Binding the KH-like domain of GTPase Der with an antibody Fv

The binder covers a patch of exposed β-strands, with neighbouring loops, helical residues and the C-terminal tail, on the KH-like domain of GTPase Der from Chloroflexus aggregans. The strands present mostly hydrophobic side chains, while the tail is polar and charged.

Target sequence: KRIPTSELNNFLREVVVQQPPMAVKKGAHLRLYYAVQPQTEPPVFLFFANDSELVHWSYARYLENRLRERYGFQGTPIVIVFRSRE

Starting design: VH: QVQLVQSGAEVKKPGSSVKVSCKASGGSSRYFSISWVRQAPGQGLEYLGWIYAMNGFTKYNEKFKGRVTITADKSTSTAYMELSSLRSEDTAVYYCARKASDSSGSGKYFYYWGQGTMVTVSS VL: DVVMTQSPLSLPVTLGQPASISCRSSQSLVYSEGVTMLYWFQQRPGQSPRRLIYKASSRDSGVPDRFSGSGSGTDFTLKISRVEAEDVGVYYCMQDKYILYTFGQGTKLEIK

Co-folded model of the target and the binder:
Amino acid sequence: KRIPTSELNNFLREVVVQQPPMAVKKGAHLRLYYAVQPQTEPPVFLFFANDSELVHWSYARYLENRLRERYGFQGTPIVIVFRSRE
Amino acid sequence: QVQLVQSGAEVKKPGSSVKVSCKASGGSSRYFSISWVRQAPGQGLEYLGWIYAMNGFTKYNEKFKGRVTITADKSTSTAYMELSSLRSEDTAVYYCARKASDSSGSGKYFYYWGQGTMVTVSS
Amino acid sequence: DVVMTQSPLSLPVTLGQPASISCRSSQSLVYSEGVTMLYWFQQRPGQSPRRLIYKASSRDSGVPDRFSGSGSGTDFTLKISRVEAEDVGVYYCMQDKYILYTFGQGTKLEIK
Repeated sequence: KRIPTSELNNFLREVVVQQPPMAVKKGAHLRLYYAVQPQTEPPVFLFFANDSELVHWSYARYLENRLRERYGFQGTPIVIVFRSRE
Repeated sequence: QVQLVQSGAEVKKPGSSVKVSCKASGGSSRYFSISWVRQAPGQGLEYLGWIYAMNGFTKYNEKFKGRVTITADKSTSTAYMELSSLRSEDTAVYYCARKASDSSGSGKYFYYWGQGTMVTVSS
Repeated sequence: DVVMTQSPLSLPVTLGQPASISCRSSQSLVYSEGVTMLYWFQQRPGQSPRRLIYKASSRDSGVPDRFSGSGSGTDFTLKISRVEAEDVGVYYCMQDKYILYTFGQGTKLEIK
């Protein structure tokens, strides 16, 4: 199953508002700008960030849980990748 | 400051395998990814594949699928690239590369390359 | 697979003169309004590559302002306003939109 990019980005905006990522160091806050699903088998979700190294594992799990809740994927391996936009 | 340090040069015979290491230091290592790129003498850059160390997900250039295996060890921040069934045309410098911020707190993101590992395949 | 095609492949230039390198992708590199995932790398003789440009037009730190990138969608250009001796090397475009990156063939810049 492939989620349209516009729908996925509406999803991203919603879930970030519900639970913003925590600040991790030196006043730096994770910002997630954009999401795309480049692959379906397995489903791969690519999130673009200001700094992918700011992502805490619990936030990755939060995003995974929200994807499963919204779109199904129950029992399906989901691959989540964070990449710096720069 | 982020550094990528690769294992040393290797001379190999056709039909054998080579495993090159790439140790990352500096920066955060929680969600790092490592790309592997090679360059034959006088030729351009060619991607071999990529690994996302957090979950072990890999993607390979189809040209090399079946011969290349990329792994990572999160505890040592080290990625490995193994190329099997070596041929003379696999003679190349092999690079690892990674996007990372430096340790300065600038928020700037840089593209870091290892120093390269020369692999020579000859009889 | 995204094919990146550079032109020219060999570029002899007189010191102090401008240089222009084209790169075309087989698919759009735009992710969102104004965000284009295209890099330019410079590889000087005997060295590892170094990133010059990201997001098609943004210079990396320490890159002289004589280097500029432009373009969007599928057509991109790297320009050097006045070529200096230290600019000798091979220039590569690379797409950073998809999981597996791809490079152009490279453009070898030489001083006449």

All structures and binding changes here are computational predictions, not measurements. Numbering is sequential along each chain and follows no antibody scheme. Binder residues are marked heavy-chain or light-chain, and unmarked residues belong to the target. Each candidate is built on the current lead, initially the starting design, and its replacements carry forward only if it takes the lead.

1. The predicted binding change for heavy-chain Ala100Pro with heavy-chain Lys108Gln is a decrease. The original CDR-H3 residues only graze Glu53 and Glu86, respectively. The variant cannot be placed reliably on the target, so contacts cannot explain the loss.

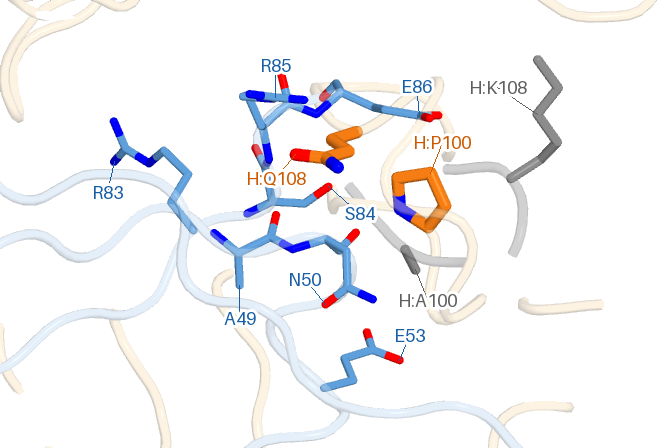
Heavy-chain Ala100Pro and heavy-chain Lys108Gln overlaid on the earlier pose near Glu53 and Glu86, with old side chains gray, new ones orange and target residues blue. The close-ups each come from a single predicted structure, whose polar contacts are dashed; the description keeps to bonds found in a majority of the models.

2. The complex with the heavy-chain Trp50Tyr variant is predicted to be about as tight as the current lead's. The CDR-H2 tryptophan rests on Val81, whereas tyrosine only brushes Val81 and Arg83. A smaller aromatic ring seems sufficient.

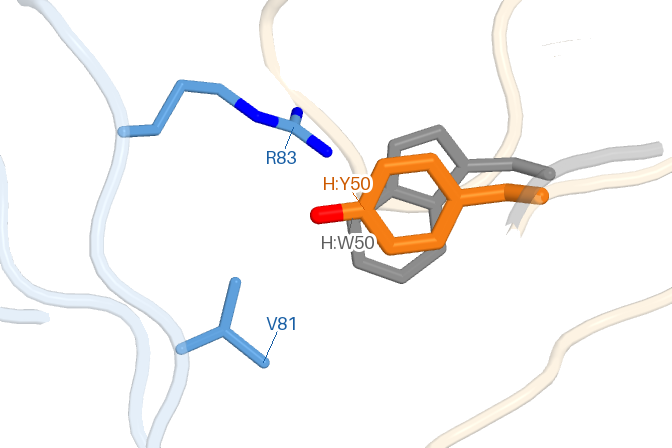
Heavy-chain Trp50Tyr beside Val81 and Arg83.

3. With heavy-chain Lys99Glu in place, the binder is expected to bind about equally well. This CDR-H3 position trades hydrogen bonds to the Ser84 and Glu86 backbone for salt bridges with Arg83 and Arg85. The pose shifts and heavy-chain Tyr109 loses its hold on Asp51, which may cancel the benefit of pairing charges.

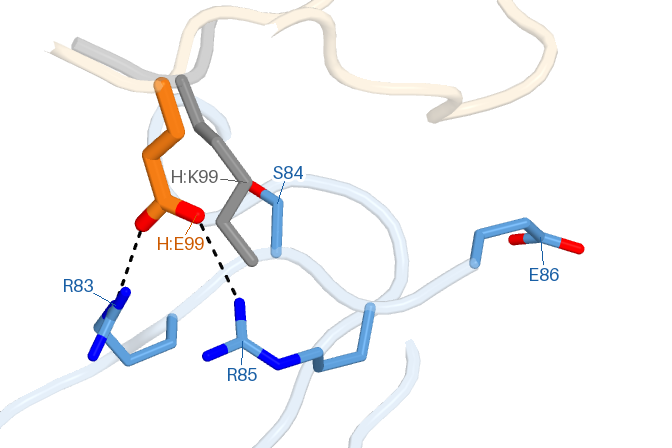
Heavy-chain Lys99Glu beside Arg83, Ser84, Arg85 and Glu86.

4. Per the model, heavy-chain Ser104Tyr probably leaves recognition of the target intact. The CDR-H3 serine scarcely reaches Lys26, while tyrosine lies against Val24, Glu53 and Leu54. The added contact brings no evident advantage.

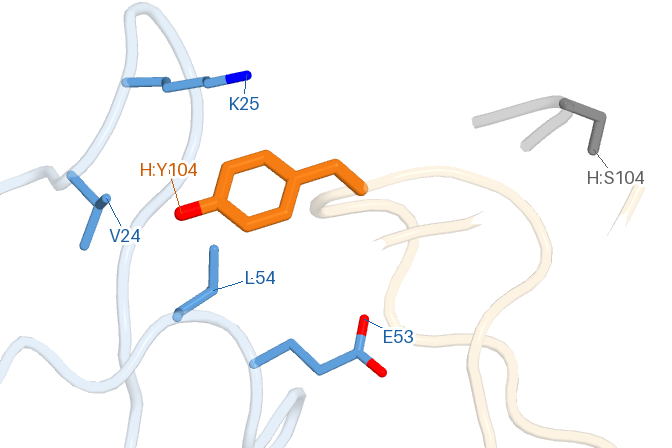
Heavy-chain Ser104Tyr near Val24, Glu53 and Leu54, with the old binder overlaid on the new pose.

5. The variant combining heavy-chain Tyr31Asn and light-chain Ile99Leu shows far better predicted binding and becomes the current lead. In CDR-H1, a bulky ring lying along Val55, His56 and Trp57 gives way to a small amide that hydrogen-bonds to the Val55 backbone. In CDR-L3, leucine keeps isoleucine's contacts with Pro38 and Val44 and adds Gln39, perhaps because it branches farther from the backbone. Either replacement, or both, could account for the gain.

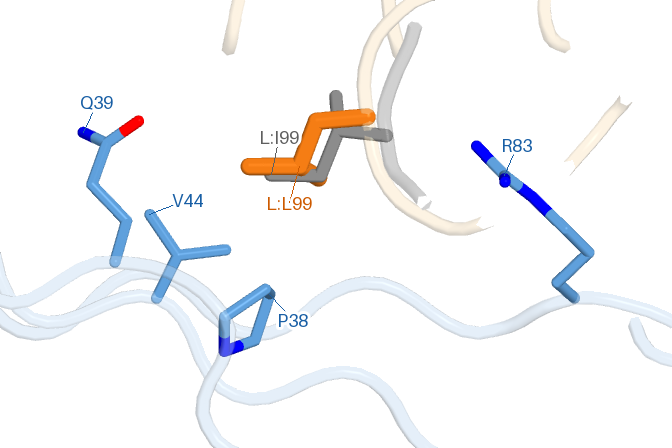
Light-chain Ile99Leu beside Pro38, Gln39 and Val44.

6. For light-chain Leu99Gln, the computed change in binding is a decrease. Leucine's packing against Pro38, Gln39 and Val44 gives way to glancing contacts, and several hydrogen bonds to Glu86 disappear. A polar amide probably suits this largely hydrophobic patch poorly.

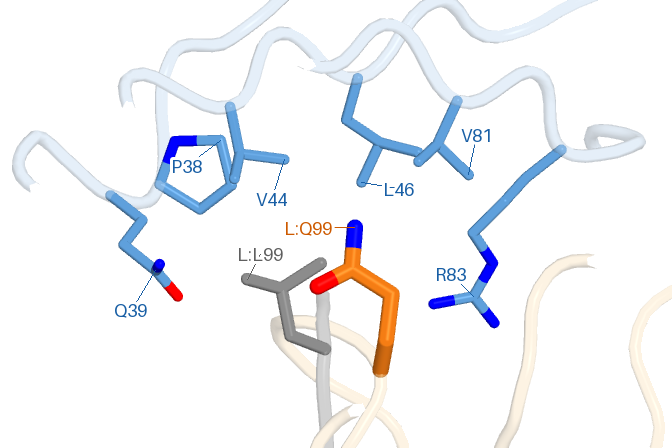
Light-chain Leu99Gln among Pro38, Gln39, Val44 and Leu46.

7. The complex carrying heavy-chain Asn31Thr and heavy-chain Lys108His is predicted to be less tight than the current lead's. Threonine bonds to the backbone of Ser52 instead of Val55, while histidine, like lysine, only skims Glu86. The relocated bond may matter, but the two effects cannot be separated.

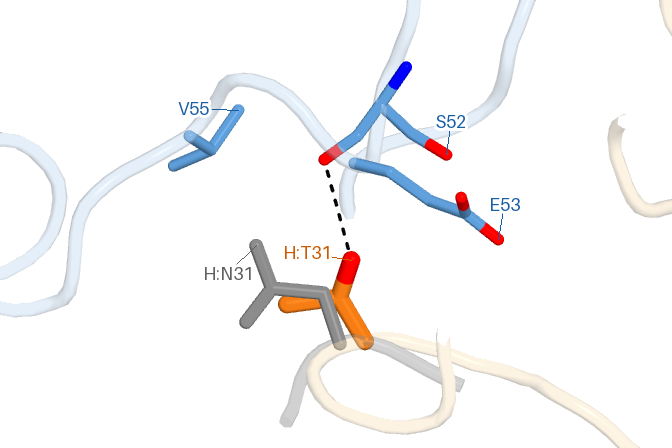
Heavy-chain Asn31Thr near Ser52, Glu53 and Val55.

8. With light-chain Ser32Pro in place, the binder is expected to bind better, and this candidate takes the lead. Both residues sit against Tyr34, so the contacts offer no clear explanation. Proline restricts the backbone and may steady CDR-L1 in a useful shape.

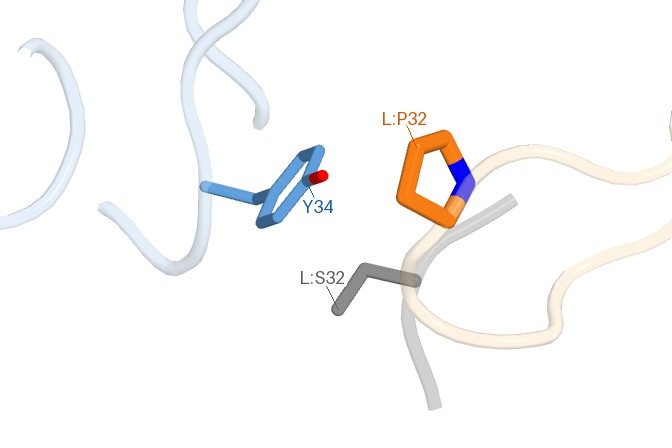
Light-chain Ser32Pro beside Tyr34.

9. Per the model, light-chain Leu99Arg probably impairs recognition severely. Arginine leaves Pro38, Gln39 and Val44 for Leu46 and brings its positive charge close to Arg83. Lost packing and charge repulsion plausibly add up.

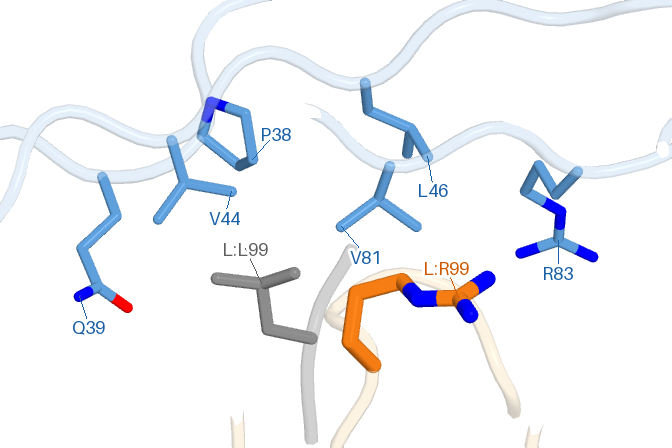
Light-chain Leu99Arg among Pro38, Val44, Leu46 and Arg83.

10. The heavy-chain Ala100Arg variant shows poorer predicted binding. Like alanine, arginine hardly meets Glu53 and forms no salt bridge with it. Heavy-chain Tyr109 loses its hydrogen bonds to Ser52, suggesting that the replacement disturbs the arrangement of CDR-H3.

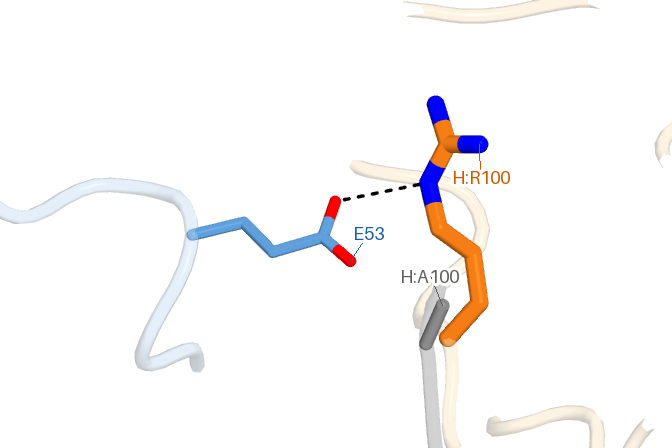
Heavy-chain Ala100Arg near Glu53.

11. The modelled effect of light-chain Tyr98Trp is a decrease in binding. This CDR-L3 position keeps its Pro38 contact and its backbone hydrogen bond to Arg83 but loses Val36. Heavy-chain bonds to Asp51, Ser52 and Glu86 also drop out, so the larger ring may unsettle the wider interface.

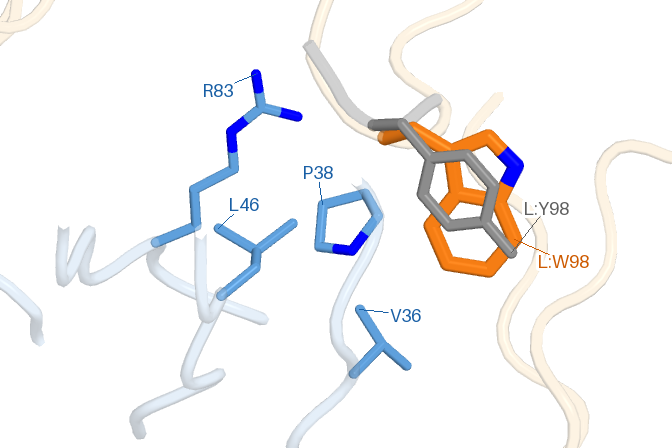
Light-chain Tyr98Trp beside Val36, Pro38 and Arg83.

12. The complex carrying heavy-chain Phe57Ser and light-chain Val35Thr is predicted to be far less tight than the current lead's. The CDR-H2 phenylalanine covers Val44 and Val79, whereas the CDR-L1 valine only grazes Arg85. Removing that hydrophobic cover is a plausible cause, but the variant has no dependable pose and neither replacement is tested alone.

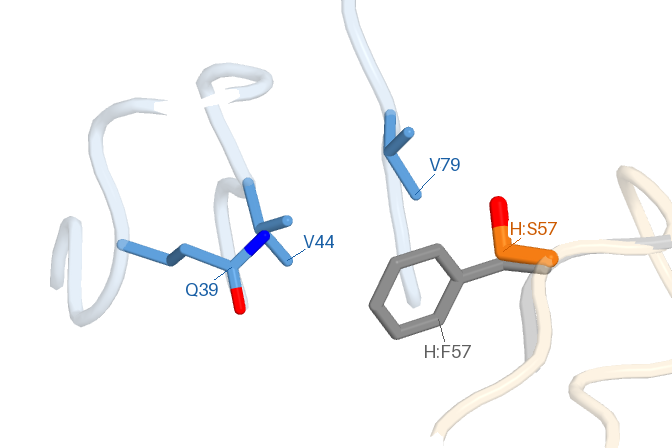
Heavy-chain Phe57Ser overlaid on the earlier pose near Gln39, Val44 and Val79.

13. With light-chain Glu33Met in place, the binder is expected to bind much as before. Methionine keeps this CDR-L1 position's contact with Tyr34 and extends to Phe48 and Arg85. More nonpolar contact here apparently adds little.

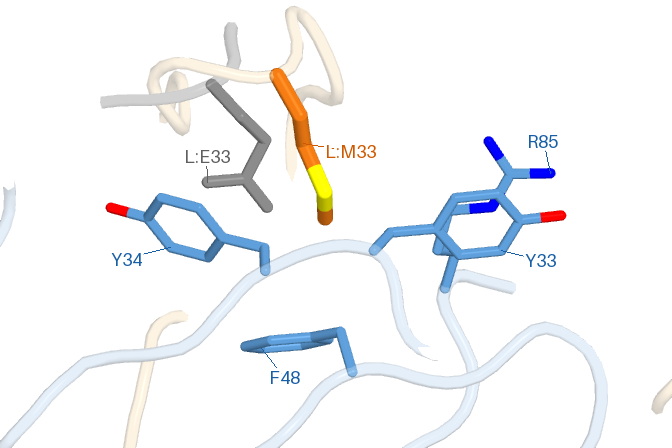
Light-chain Glu33Met beside Tyr34, Phe48 and Arg85.

14. Per the model, light-chain Glu33Asp probably enhances recognition, and the candidate becomes the current lead. Aspartate stays against Tyr34 and adds a salt bridge with Arg85, which light-chain Val35 and light-chain Met37 now also contact. The shorter side chain seems to place the same charge more usefully, although light-chain Asp96 loses its bridge to Arg83.

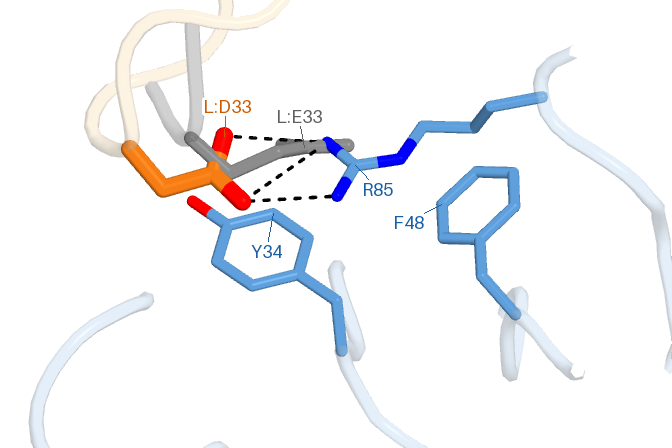
Light-chain Glu33Asp beside Tyr34, Phe48 and Arg85.

15. The heavy-chain Ser103Gln variant shows essentially unchanged predicted binding. Serine makes no lasting contact and glutamine only brushes Lys25 and Glu53, consistent with a CDR-H3 position at the margin of the interface.

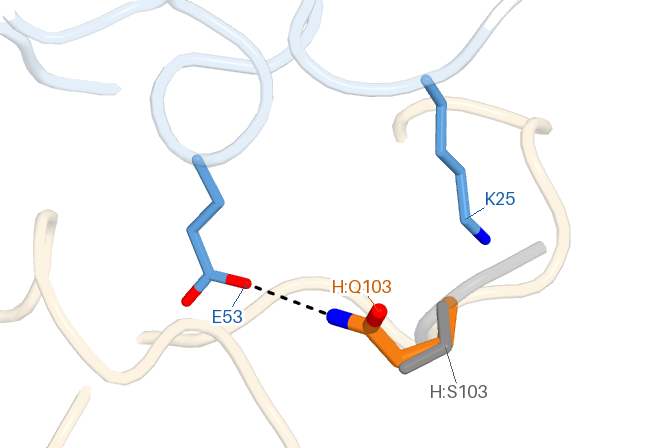
Heavy-chain Ser103Gln near Lys25 and Glu53.

16. The predicted binding change for heavy-chain Phe57Tyr with heavy-chain Tyr109Ile is a large decrease. The CDR-H2 ring keeps Val79 but exchanges Val44 for Val81. In CDR-H3, tyrosine hydrogen-bonds to Asp51, Ser52, Glu53 and Glu86, whereas isoleucine, with neither ring nor hydroxyl, retains only packing against Ser84. Losing this network is a likely cause, though the pairing leaves each replacement's share uncertain.

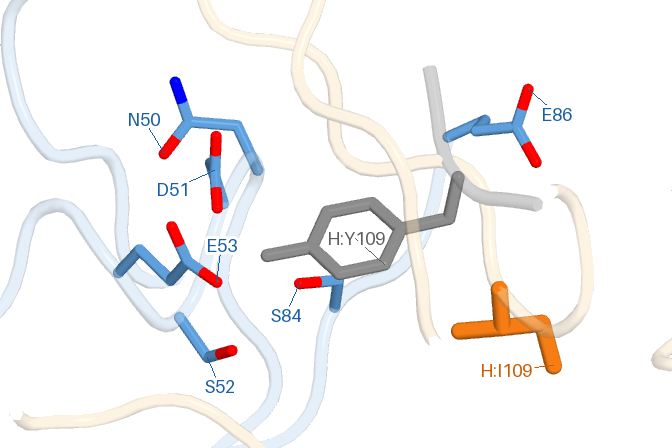
Heavy-chain Tyr109Ile among Asp51, Ser52, Glu53, Ser84 and Glu86.

17. The complex carrying heavy-chain Ser33Lys and heavy-chain Ser101Phe is computed to be much less tight than the current lead's. In CDR-H1, a serine without stable contacts becomes a positive charge near Arg83. In CDR-H3, phenylalanine merely swaps a faint contact with Glu53 for one with Asp51. Repulsion and poorly accommodated bulk could both contribute.

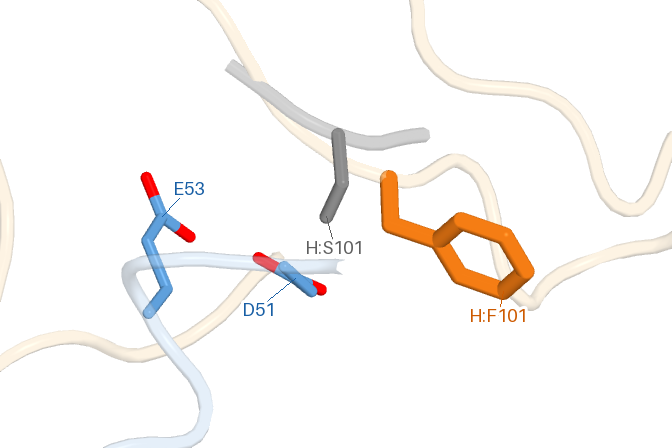
Heavy-chain Ser101Phe near Asp51 and Glu53.

18. With light-chain Leu99Met in place, the binder is expected to bind far worse. Methionine retains Pro38, Gln39 and Val44 but misses Leu46, which leucine reaches in the current lead, and heavy-chain Tyr109 lets go of Glu53. These changes only partly explain so large a loss, and leucine's branched shape may matter as well.

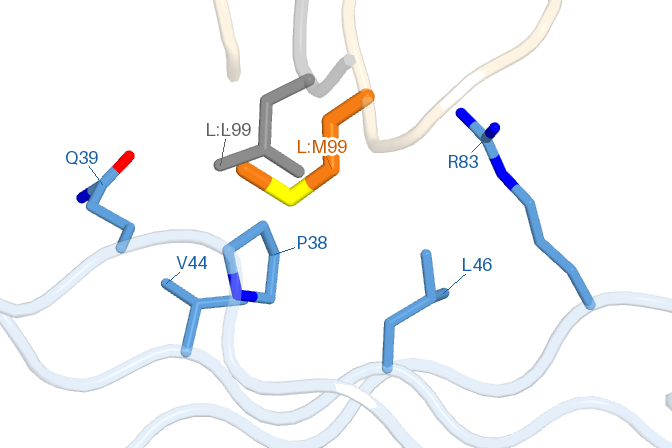
Light-chain Leu99Met among Pro38, Gln39, Val44 and Leu46.

The best design overall is candidate 14, with far better predicted binding than the start. It carries heavy-chain Tyr31Asn and the light-chain replacements Ser32Pro, Glu33Asp and Ile99Leu.

Final design: VH: QVQLVQSGAEVKKPGSSVKVSCKASGGSSRNFSISWVRQAPGQGLEYLGWIYAMNGFTKYNEKFKGRVTITADKSTSTAYMELSSLRSEDTAVYYCARKASDSSGSGKYFYYWGQGTMVTVSS VL: DVVMTQSPLSLPVTLGQPASISCRSSQSLVYPDGVTMLYWFQQRPGQSPRRLIYKASSRDSGVPDRFSGSGSGTDFTLKISRVEAEDVGVYYCMQDKYLLYTFGQGTKLEIK

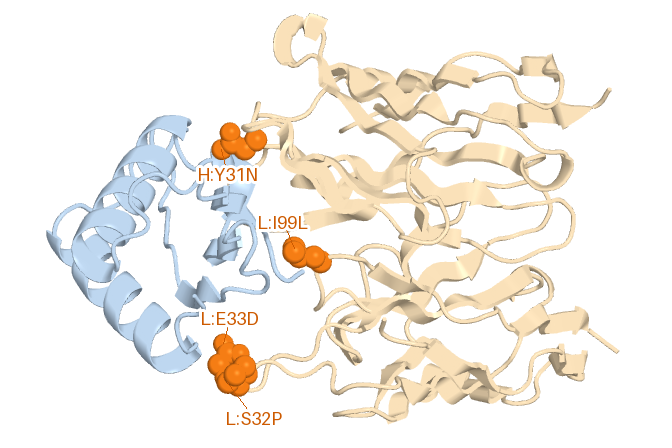
The final complex, with the target pale blue, the binder pale orange and side chains that differ from the start as orange spheres.

Against this target, the predictions favor leucine at light-chain position 99, fitted to Pro38, Gln39, Val44 and Leu46, over glutamine, arginine or even hydrophobic methionine. Beside it, light-chain Tyr98 is preferred to tryptophan. In CDR-L1 they favor proline at light-chain position 32 and a short acidic side chain at light-chain position 33, facing Arg85.

On evidence from paired replacements, they also favor heavy-chain Asn31 bonding to the Val55 backbone, heavy-chain Phe57 covering Val44 and Val79, and heavy-chain Tyr109 linking the Asp51 to Glu53 stretch with the target's tail. Heavy-chain positions 50, 99, 103 and 104 tolerate the replacements tried, without benefit. The predictions argue against adding positive charge near Arg83, putting arginine at heavy-chain position 100, and assuming that more contact alone improves binding.